A tryptophan on a loop, next to an aspartate at the end of a helix, marked the site on the target, an EthD domain-containing protein from Bradyrhizobium. The rest of the site was helical and rich in charged side chains. The binder was a 79-residue miniprotein that faced it with two helices and the loop between them. All structures and changes in binding described here were predicted, and none was measured.

Target sequence: MPAAFFVVRAIVPDAGKRAAFDRWYETEHVPDAVKAFGVSKAWRFWSLDDPSLHQAMYQFDDEAKLAAMLKGDALQKLVADFERDWPDVKRSRETLVLAQEFAK

Starting binder: NGVKITASELYVIGIEIKFAYEKARAANRIMAKIAEAFNKGNEEAVKKELEKLKKVLSPEKYEEFLKKFEELIERKKKQ

Predicted complex (target, then binder):
């Protein structure tokens, strides 16, 4: 079964807050999310094209595992923590299924 | 407390005072409670959380935090 991914993008419009957002996400939000989702692999990115754009990406074993997470309440606390601390940061989400993995 | 603050504004102070990276999670969780208590006007809760923060930071970093916290409040009053 191909891997599936949960992707969360955030726009941090205040440049003065990006270092604090980066450190908060690294030290608190990703560890909390990994534990809540029960996943072992995640990545964080800052966009090279838009410095306000941050992306977190979580790998699930397959689509069924991702769907089960979304049906449960694992996200509820994570969303509440985010919105309390970062009310000016808007997010968008995406779910993906791996179509191809190519390595040279 | 005629002004409101966000936890993220206190996290910025944490970056500015350059406290130890490994203490960031503990300090940020306390700072979030400080912001919440401050916005509710709960002076006793603010004091309690500041006592916890004092144990996480060095004495020098704690004094820097207090100074920047007061500066943040003063800036908010002038906006």
């Amino acid at each position: 079964m191909p891997a599936a991914f949960f992707v969360v993008r955030a726009i941090v419009p205040d440049a003065g807050k990006r270092a604090a957002f980066d450190r908060w996400y690294e030290t608190e939000h990703v560890p909390d999310a990994v534990k809540a989702f029960g996943v072992s692999k995640a990545w964080r990115f800052w966009s090279l094209d838009d410095p306000s754009l941050h992306q977190a990406m979580y790998q699930f074993d397959d689509e069924a595992k991702l769907a089960a997470m979304l049906k449960g309440d694992a996200l509820q606390k994570l969303v509440a923590d985010f919105e309390r601390d970062w009310p000016d940061v808007k997010r968008s989400r995406e779910t993906l299924v791996l179509a191809q993995e190519f390595a040279k | 407390n005629g002004v409101k603050i966000t936890a993220s504004e206190l996290y910025v102070i944490g970056i500015e005072i350059k406290f130890a990276y490994e203490k960031a999670r503990a300090a940020n969780r306390i700072m979030a409670k400080i912001a919440e208590a401050f916005n509710k006007g709960n002076e006793e809760a603010v004091k309690k959380e500041l006592e916890k923060l004092k144990k996480v930071l060095s004495p020098e970093k704690y004094e820097e935090f207090l100074k920047k916290f007061e500066e943040l409040i003063e800036r908010k009053k002038k906006q």

Each candidate carried one substitution and was compared with the baseline, meaning the best design up to that point.

## Ser8 to Met

Ser8, on the binder's first helix, hydrogen-bonded to target Lys17 and lay against Trp86. With Ser8 to Met, the binder was expected to bind less tightly. No reliable bound arrangement emerged, but methionine lacks the serine hydroxyl and may have needed more room than was available.

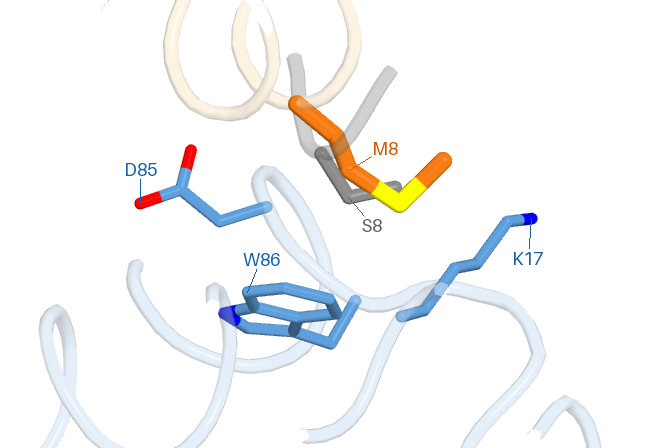
Ser8 to Met, with the old side chain in gray, the new one in orange, and target Lys17, Asp85 and Trp86 in blue. The close-ups each come from a single predicted structure, whose polar contacts are dashed; the text counts only contacts that most of the models share.

## Arg25 to Leu

On the binder's second helix, Arg25 formed a salt bridge with target Asp32, hydrogen-bonded to the backbone of Thr27 and Glu28, and rested against Glu28. Against the baseline, Arg25 to Leu likely lost on binding. The candidate could not be placed with confidence. A leucine side chain offers neither charge nor hydrogen-bond donors, which probably mattered on this acidic patch.

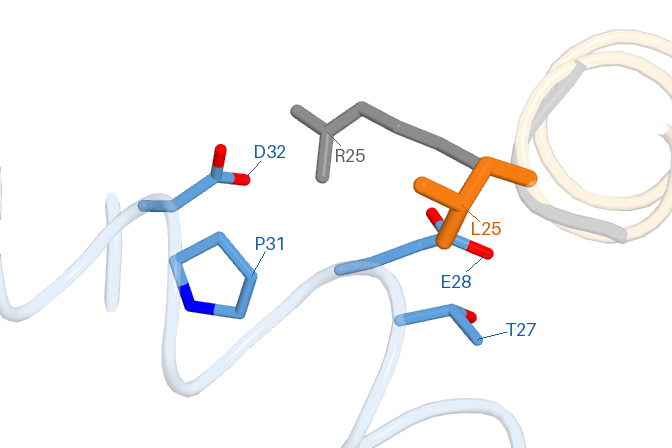
Arg25 to Leu, overlaid on the baseline pose, with target Thr27, Glu28, Pro31 and Asp32.

## Ala7 to Leu

Binder Ala7 sat on the first helix, against target Asp85. Predicted affinity for the Ala7 to Leu candidate went down. Its contacts were uncertain, though a larger hydrophobic group may have been a poor neighbor for the aspartate's charge.

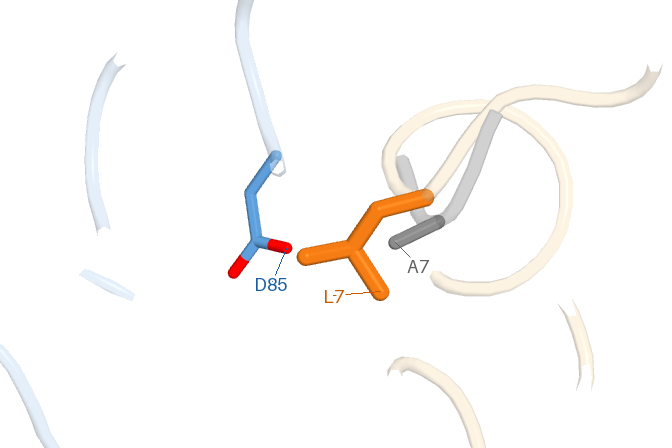
Ala7 to Leu, overlaid on the baseline pose, with target Asp85.

## Ala7 to Tyr

The same alanine beside target Asp85 was next replaced by tyrosine. For this candidate, computed affinity was lower than the baseline's, and no dependable complex was obtained. Since tyrosine can hydrogen-bond and leucine cannot, their shared bulk seemed the simplest explanation.

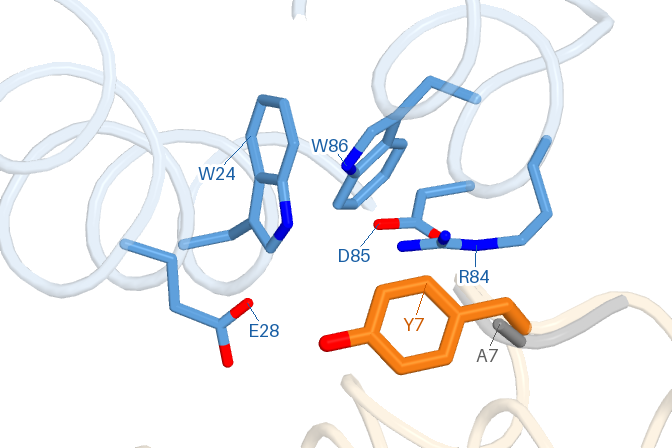
Ala7 to Tyr, with target Trp24, Glu28, Arg84, Asp85 and Trp86.

## Ala32 to Ser

Ala32, on the binder's second helix, only grazed target Asp85. With Ala32 to Ser, the binder was expected to bind about as tightly, and alanine was kept. Serine brushed target Arg84 and Asp85, apparently too lightly for its hydroxyl to contribute.

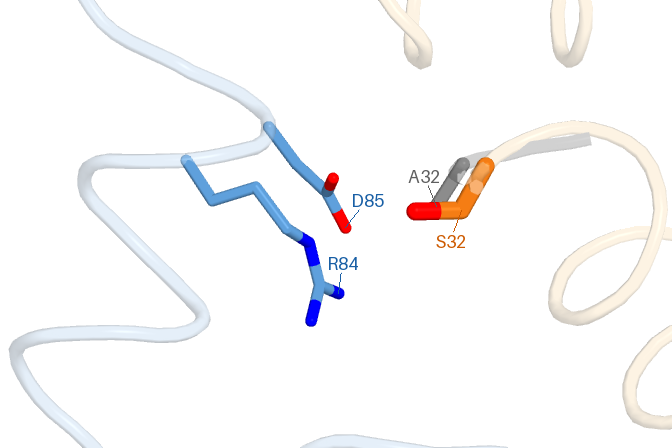
Ala32 to Ser, with target Arg84 and Asp85.

## Asn28 to Arg

Binder Asn28, also on the second helix, hydrogen-bonded to target Glu28. Asn28 to Arg likely lost to the baseline on binding, and the candidate's position on the target was unresolved. Although arginine complements glutamate in charge, it may have been too long to reproduce the asparagine's hydrogen bond.

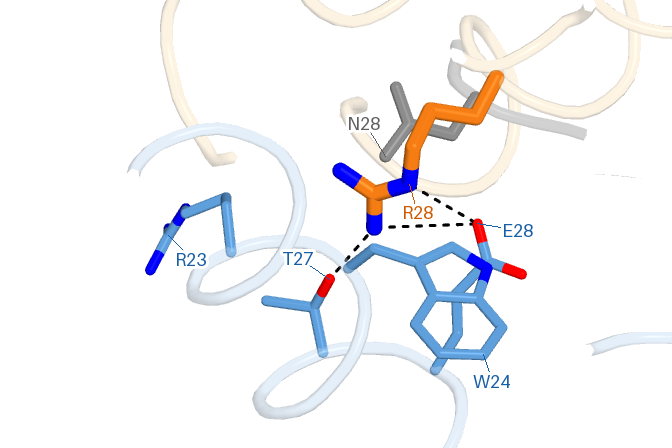
Asn28 to Arg, with target Arg23, Trp24, Thr27 and Glu28.

## Tyr11 to Leu

From the binder's first helix, Tyr11 pressed against target Trp24, Asp85 and Trp86 and hydrogen-bonded to Asp85. Predicted affinity fell with Tyr11 to Leu. There was no trustworthy pose to inspect, but leucine probably could not match the broad surface that a ring presented to the tryptophans.

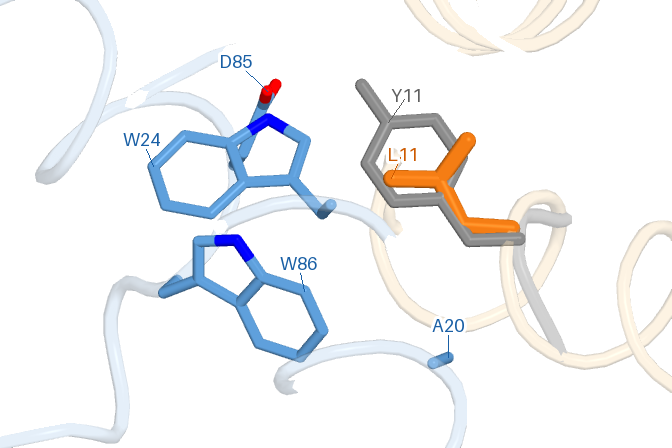
Tyr11 to Leu, overlaid on the baseline pose, with target Ala20, Trp24, Asp85 and Trp86.

## Ala32 to Ile

Binder Ala32, in marginal contact with target Asp85, was changed to isoleucine. Modelled affinity came out below the baseline's, with no well-defined binding mode. Given that serine was tolerated, the larger, branched side chain may have crowded the edge of the interface or suited the helix less well.

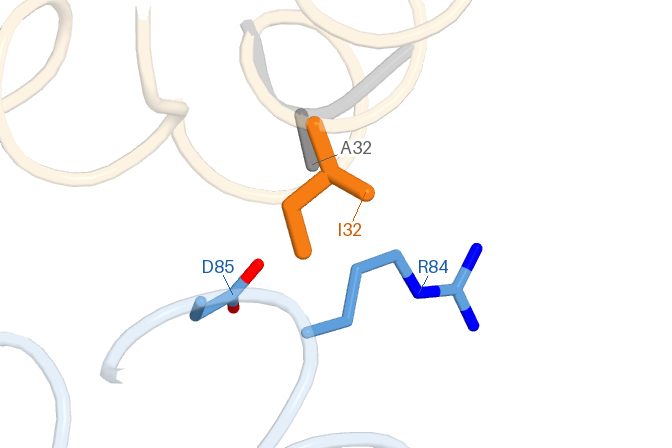
Ala32 to Ile, overlaid on the baseline pose, with target Arg84 and Asp85.

## Tyr11 to Gln

Glutamine replaced binder Tyr11, which had touched both target tryptophans and hydrogen-bonded to Asp85. With this substitution, the binder was expected to bind less tightly. New contacts could not be assigned. Glutamine can hydrogen-bond but has no ring, so polarity alone appeared insufficient here.

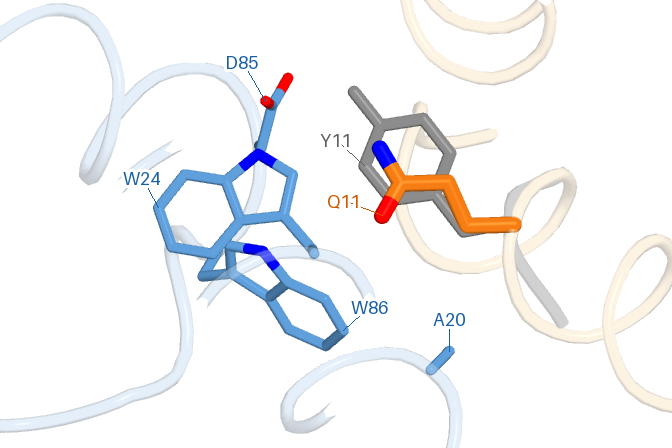
Tyr11 to Gln, with target Ala20, Trp24, Asp85 and Trp86.

## Tyr11 to Phe

This substitution removed only the hydroxyl of binder Tyr11, the residue that hydrogen-bonded to target Asp85 and lay against it, Trp24 and Trp86. Against the baseline, Tyr11 to Phe likely won on binding by a wide margin, and it was carried forward.

Phe11 packed against Asp85 and Trp86 without the hydrogen bond. Elsewhere, binder Ser8 gained packing against target Lys17, binder Gly14 gained a backbone hydrogen bond to target Arg23, and binder Ala7 lost contact with Asp85. Together with the leucine and glutamine results, this suggested that the ring was the useful part of tyrosine. The hydroxyl may have cost more to remove from water than its bond repaid, or kept the helix from settling.

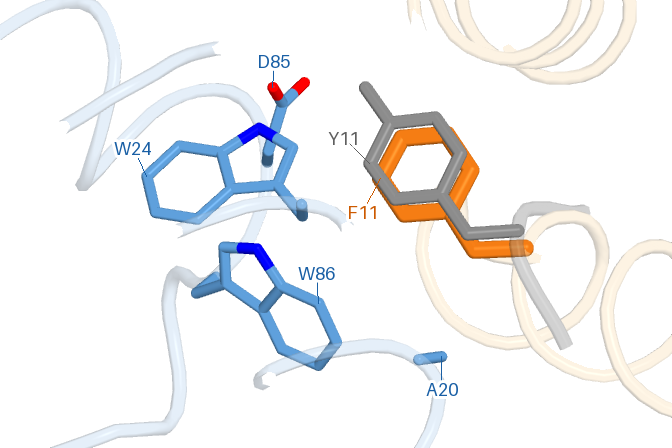
Tyr11 to Phe, with target Ala20, Trp24, Asp85 and Trp86.

## Ser8 to Asp

In the new baseline, binder Ser8 hydrogen-bonded to target Lys17 and fitted against both Lys17 and Trp86. Predicted affinity for the Ser8 to Asp candidate dropped sharply, and no convincing complex was found. Aspartate might in principle have paired with the lysine, but this result and the methionine one pointed to a snug position suited to a small, neutral side chain.

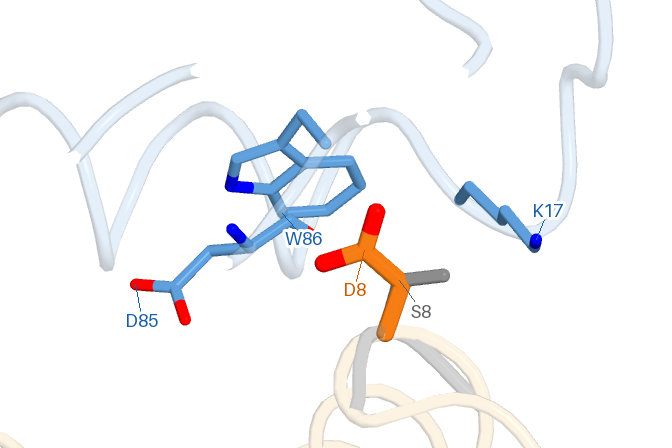
Ser8 to Asp, overlaid on the baseline pose, with target Lys17, Asp85 and Trp86.

## Ala20 to Pro

Binder Ala20 lay in the loop between the helices and had no consistent contact with the target. For Ala20 to Pro, computed affinity was higher, and this candidate became the baseline. Proline only skimmed target Arg23, while the backbone hydrogen bond from binder Gly14 to Arg23 disappeared, so the contacts did not explain the gain. Proline restricts backbone motion and may have steadied the loop.

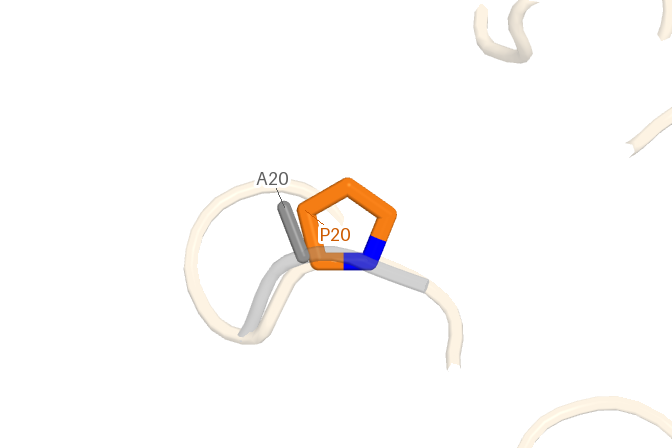
Ala20 to Pro, with no target residue close enough to be drawn.

## Phe19 to Val

The neighboring loop residue, binder Phe19, hydrogen-bonded through its backbone to target Arg23. Phe19 to Val likely beat the baseline on binding and was kept alongside Phe11 and Pro20. Val19 made the same backbone bond, which left the improvement without an explanation in the contacts. Perhaps the smaller, branched residue better suited the shape of the loop.

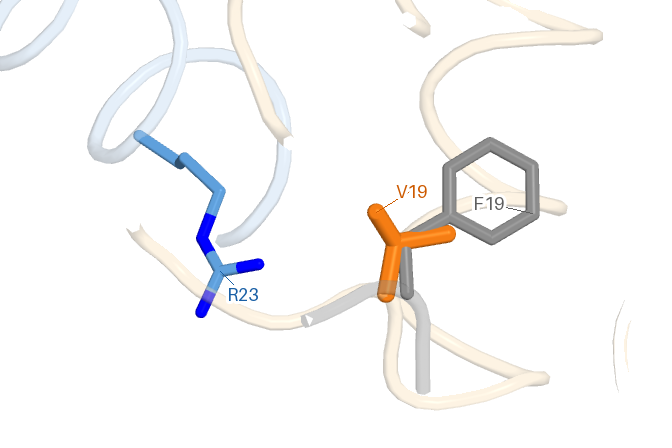
Phe19 to Val, with target Arg23.

## Arg29 to His

Arg29, on the binder's second helix, had initially paired with target Asp32. In the current baseline it formed salt bridges with target Glu28 and Asp85, close to the like charge of Arg84. Predicted affinity went down with Arg29 to His.

Histidine made only a hydrogen bond to Glu28, and binder Arg25 lost its bond to that residue's backbone. On the binder's first helix, Thr6 gained contact with target Pro87, Ala7 touched Asp85 again, and Ser8 formed a backbone-to-backbone hydrogen bond with Asp85. These additions apparently did not make up for trading the salt bridges for a shorter, mostly neutral side chain.

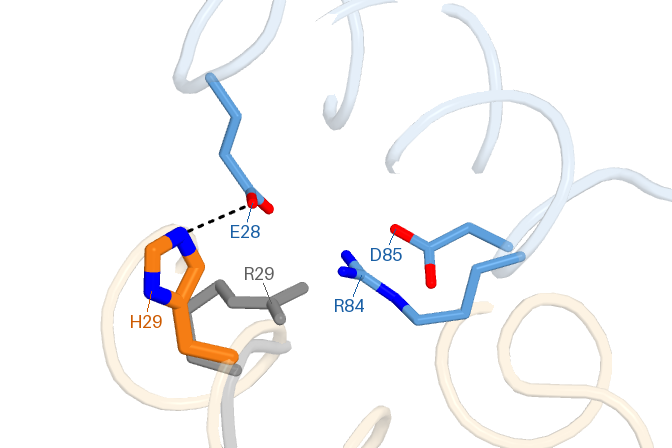
Arg29 to His, with target Glu28, Arg84 and Asp85.

## Arg29 to Lys

Lysine preserved the positive charge with which binder Arg29 bridged target Glu28 and Asp85. The candidate's modelled affinity was lower than the baseline's. Lys29 lay against Glu28 and formed salt bridges with it and target Asp32, but not Asp85. The first-helix contacts seen with histidine reappeared, and binder Arg25 again lost its bond to the Glu28 backbone. Charge alone thus seemed insufficient, and arginine's longer reach and forked tip may have been needed to span Glu28 and Asp85.

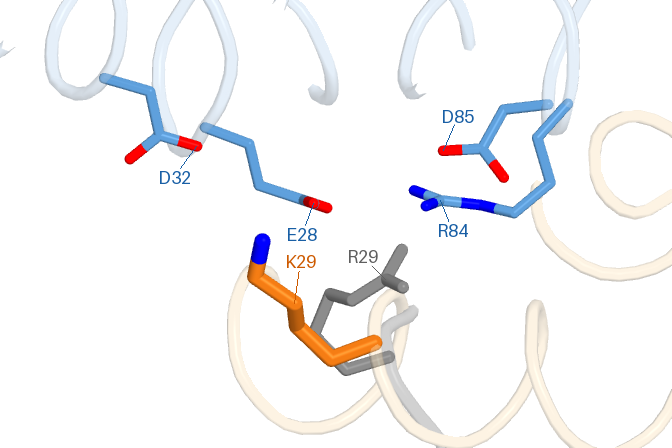
Arg29 to Lys, with target Glu28, Asp32, Arg84 and Asp85.

## Arg25 to Ile

Binder Arg25 still paired with target Asp32 and hydrogen-bonded to the backbone of Thr27 and Glu28. With Arg25 to Ile, the binder was expected to bind far less tightly. Isoleucine touched Thr27 and Glu28 but made none of those polar bonds. Binder Ser8 also lost its packing against target Lys17, and binder Arg29 was no longer near target Arg84 or paired with Asp85. As with leucine, hydrophobic surface seemed unable to replace the arginine's polar network.

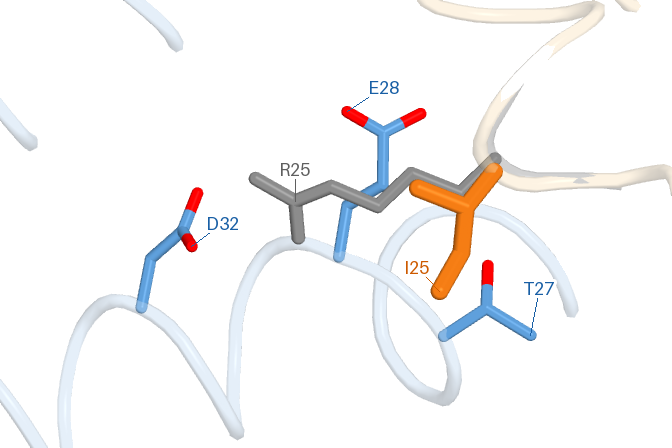
Arg25 to Ile, with target Thr27, Glu28 and Asp32.

## Phe11 to Val

In this baseline, binder Phe11 nestled against target Trp24 as well as Asp85 and Trp86. Phe11 to Val likely lost heavily on binding, and the candidate had no reliable placement. Valine was probably too small to fill the space beside the tryptophans, in keeping with the other nonaromatic residues tried here.

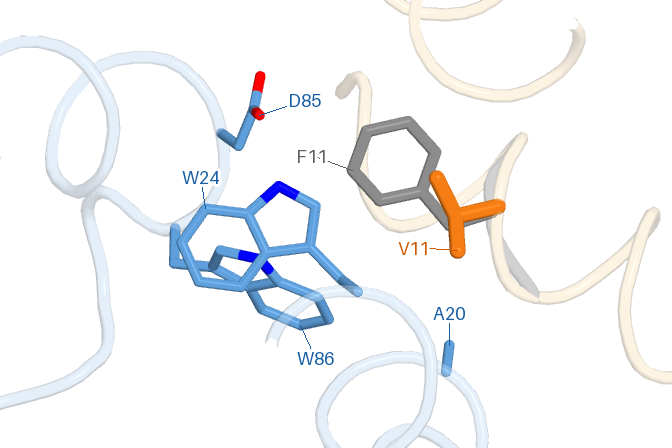
Phe11 to Val, overlaid on the baseline pose, with target Ala20, Trp24, Asp85 and Trp86.

## The final design and the target's preferences

The best design combined Tyr11 to Phe, Ala20 to Pro and Phe19 to Val. It was predicted to bind far better than the starting binder, and its interface was modelled with confidence.

Final binder: NGVKITASELFVIGIEIKVPYEKARAANRIMAKIAEAFNKGNEEAVKKELEKLKKVLSPEKYEEFLKKFEELIERKKKQ

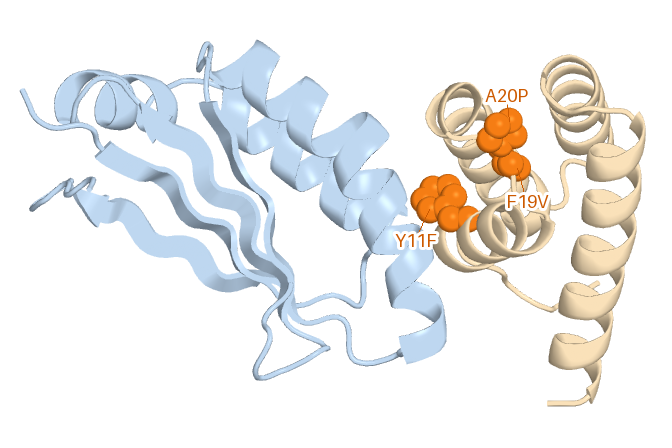
The final complex, with the target in pale blue, the binder in pale orange, and side chains that differ from the start as orange spheres.

On the binder's first helix, the predictions favored an aromatic ring without a hydroxyl at position 11, facing target Trp24, Asp85 and Trp86. They favored small residues nearby: alanine at 7, and serine at 8 against target Lys17 and Trp86. In the loop they preferred valine at 19 and proline at 20, with the backbone of residue 19 bonding to target Arg23.

On the second helix, they favored arginine at 25 for target Asp32 and the nearby backbone, asparagine at 28 for target Glu28, and arginine at 29 to span Glu28 and Asp85. Binder Val12, Ile15, Tyr21 and Ala24 also lined the interface but were never varied. The choices to avoid, by these predictions, were bulk at binder positions 7, 8 or 32, an acid at 8, loss of the ring at 11, hydrophobic residues at 25, arginine at 28, and histidine or even lysine at 29.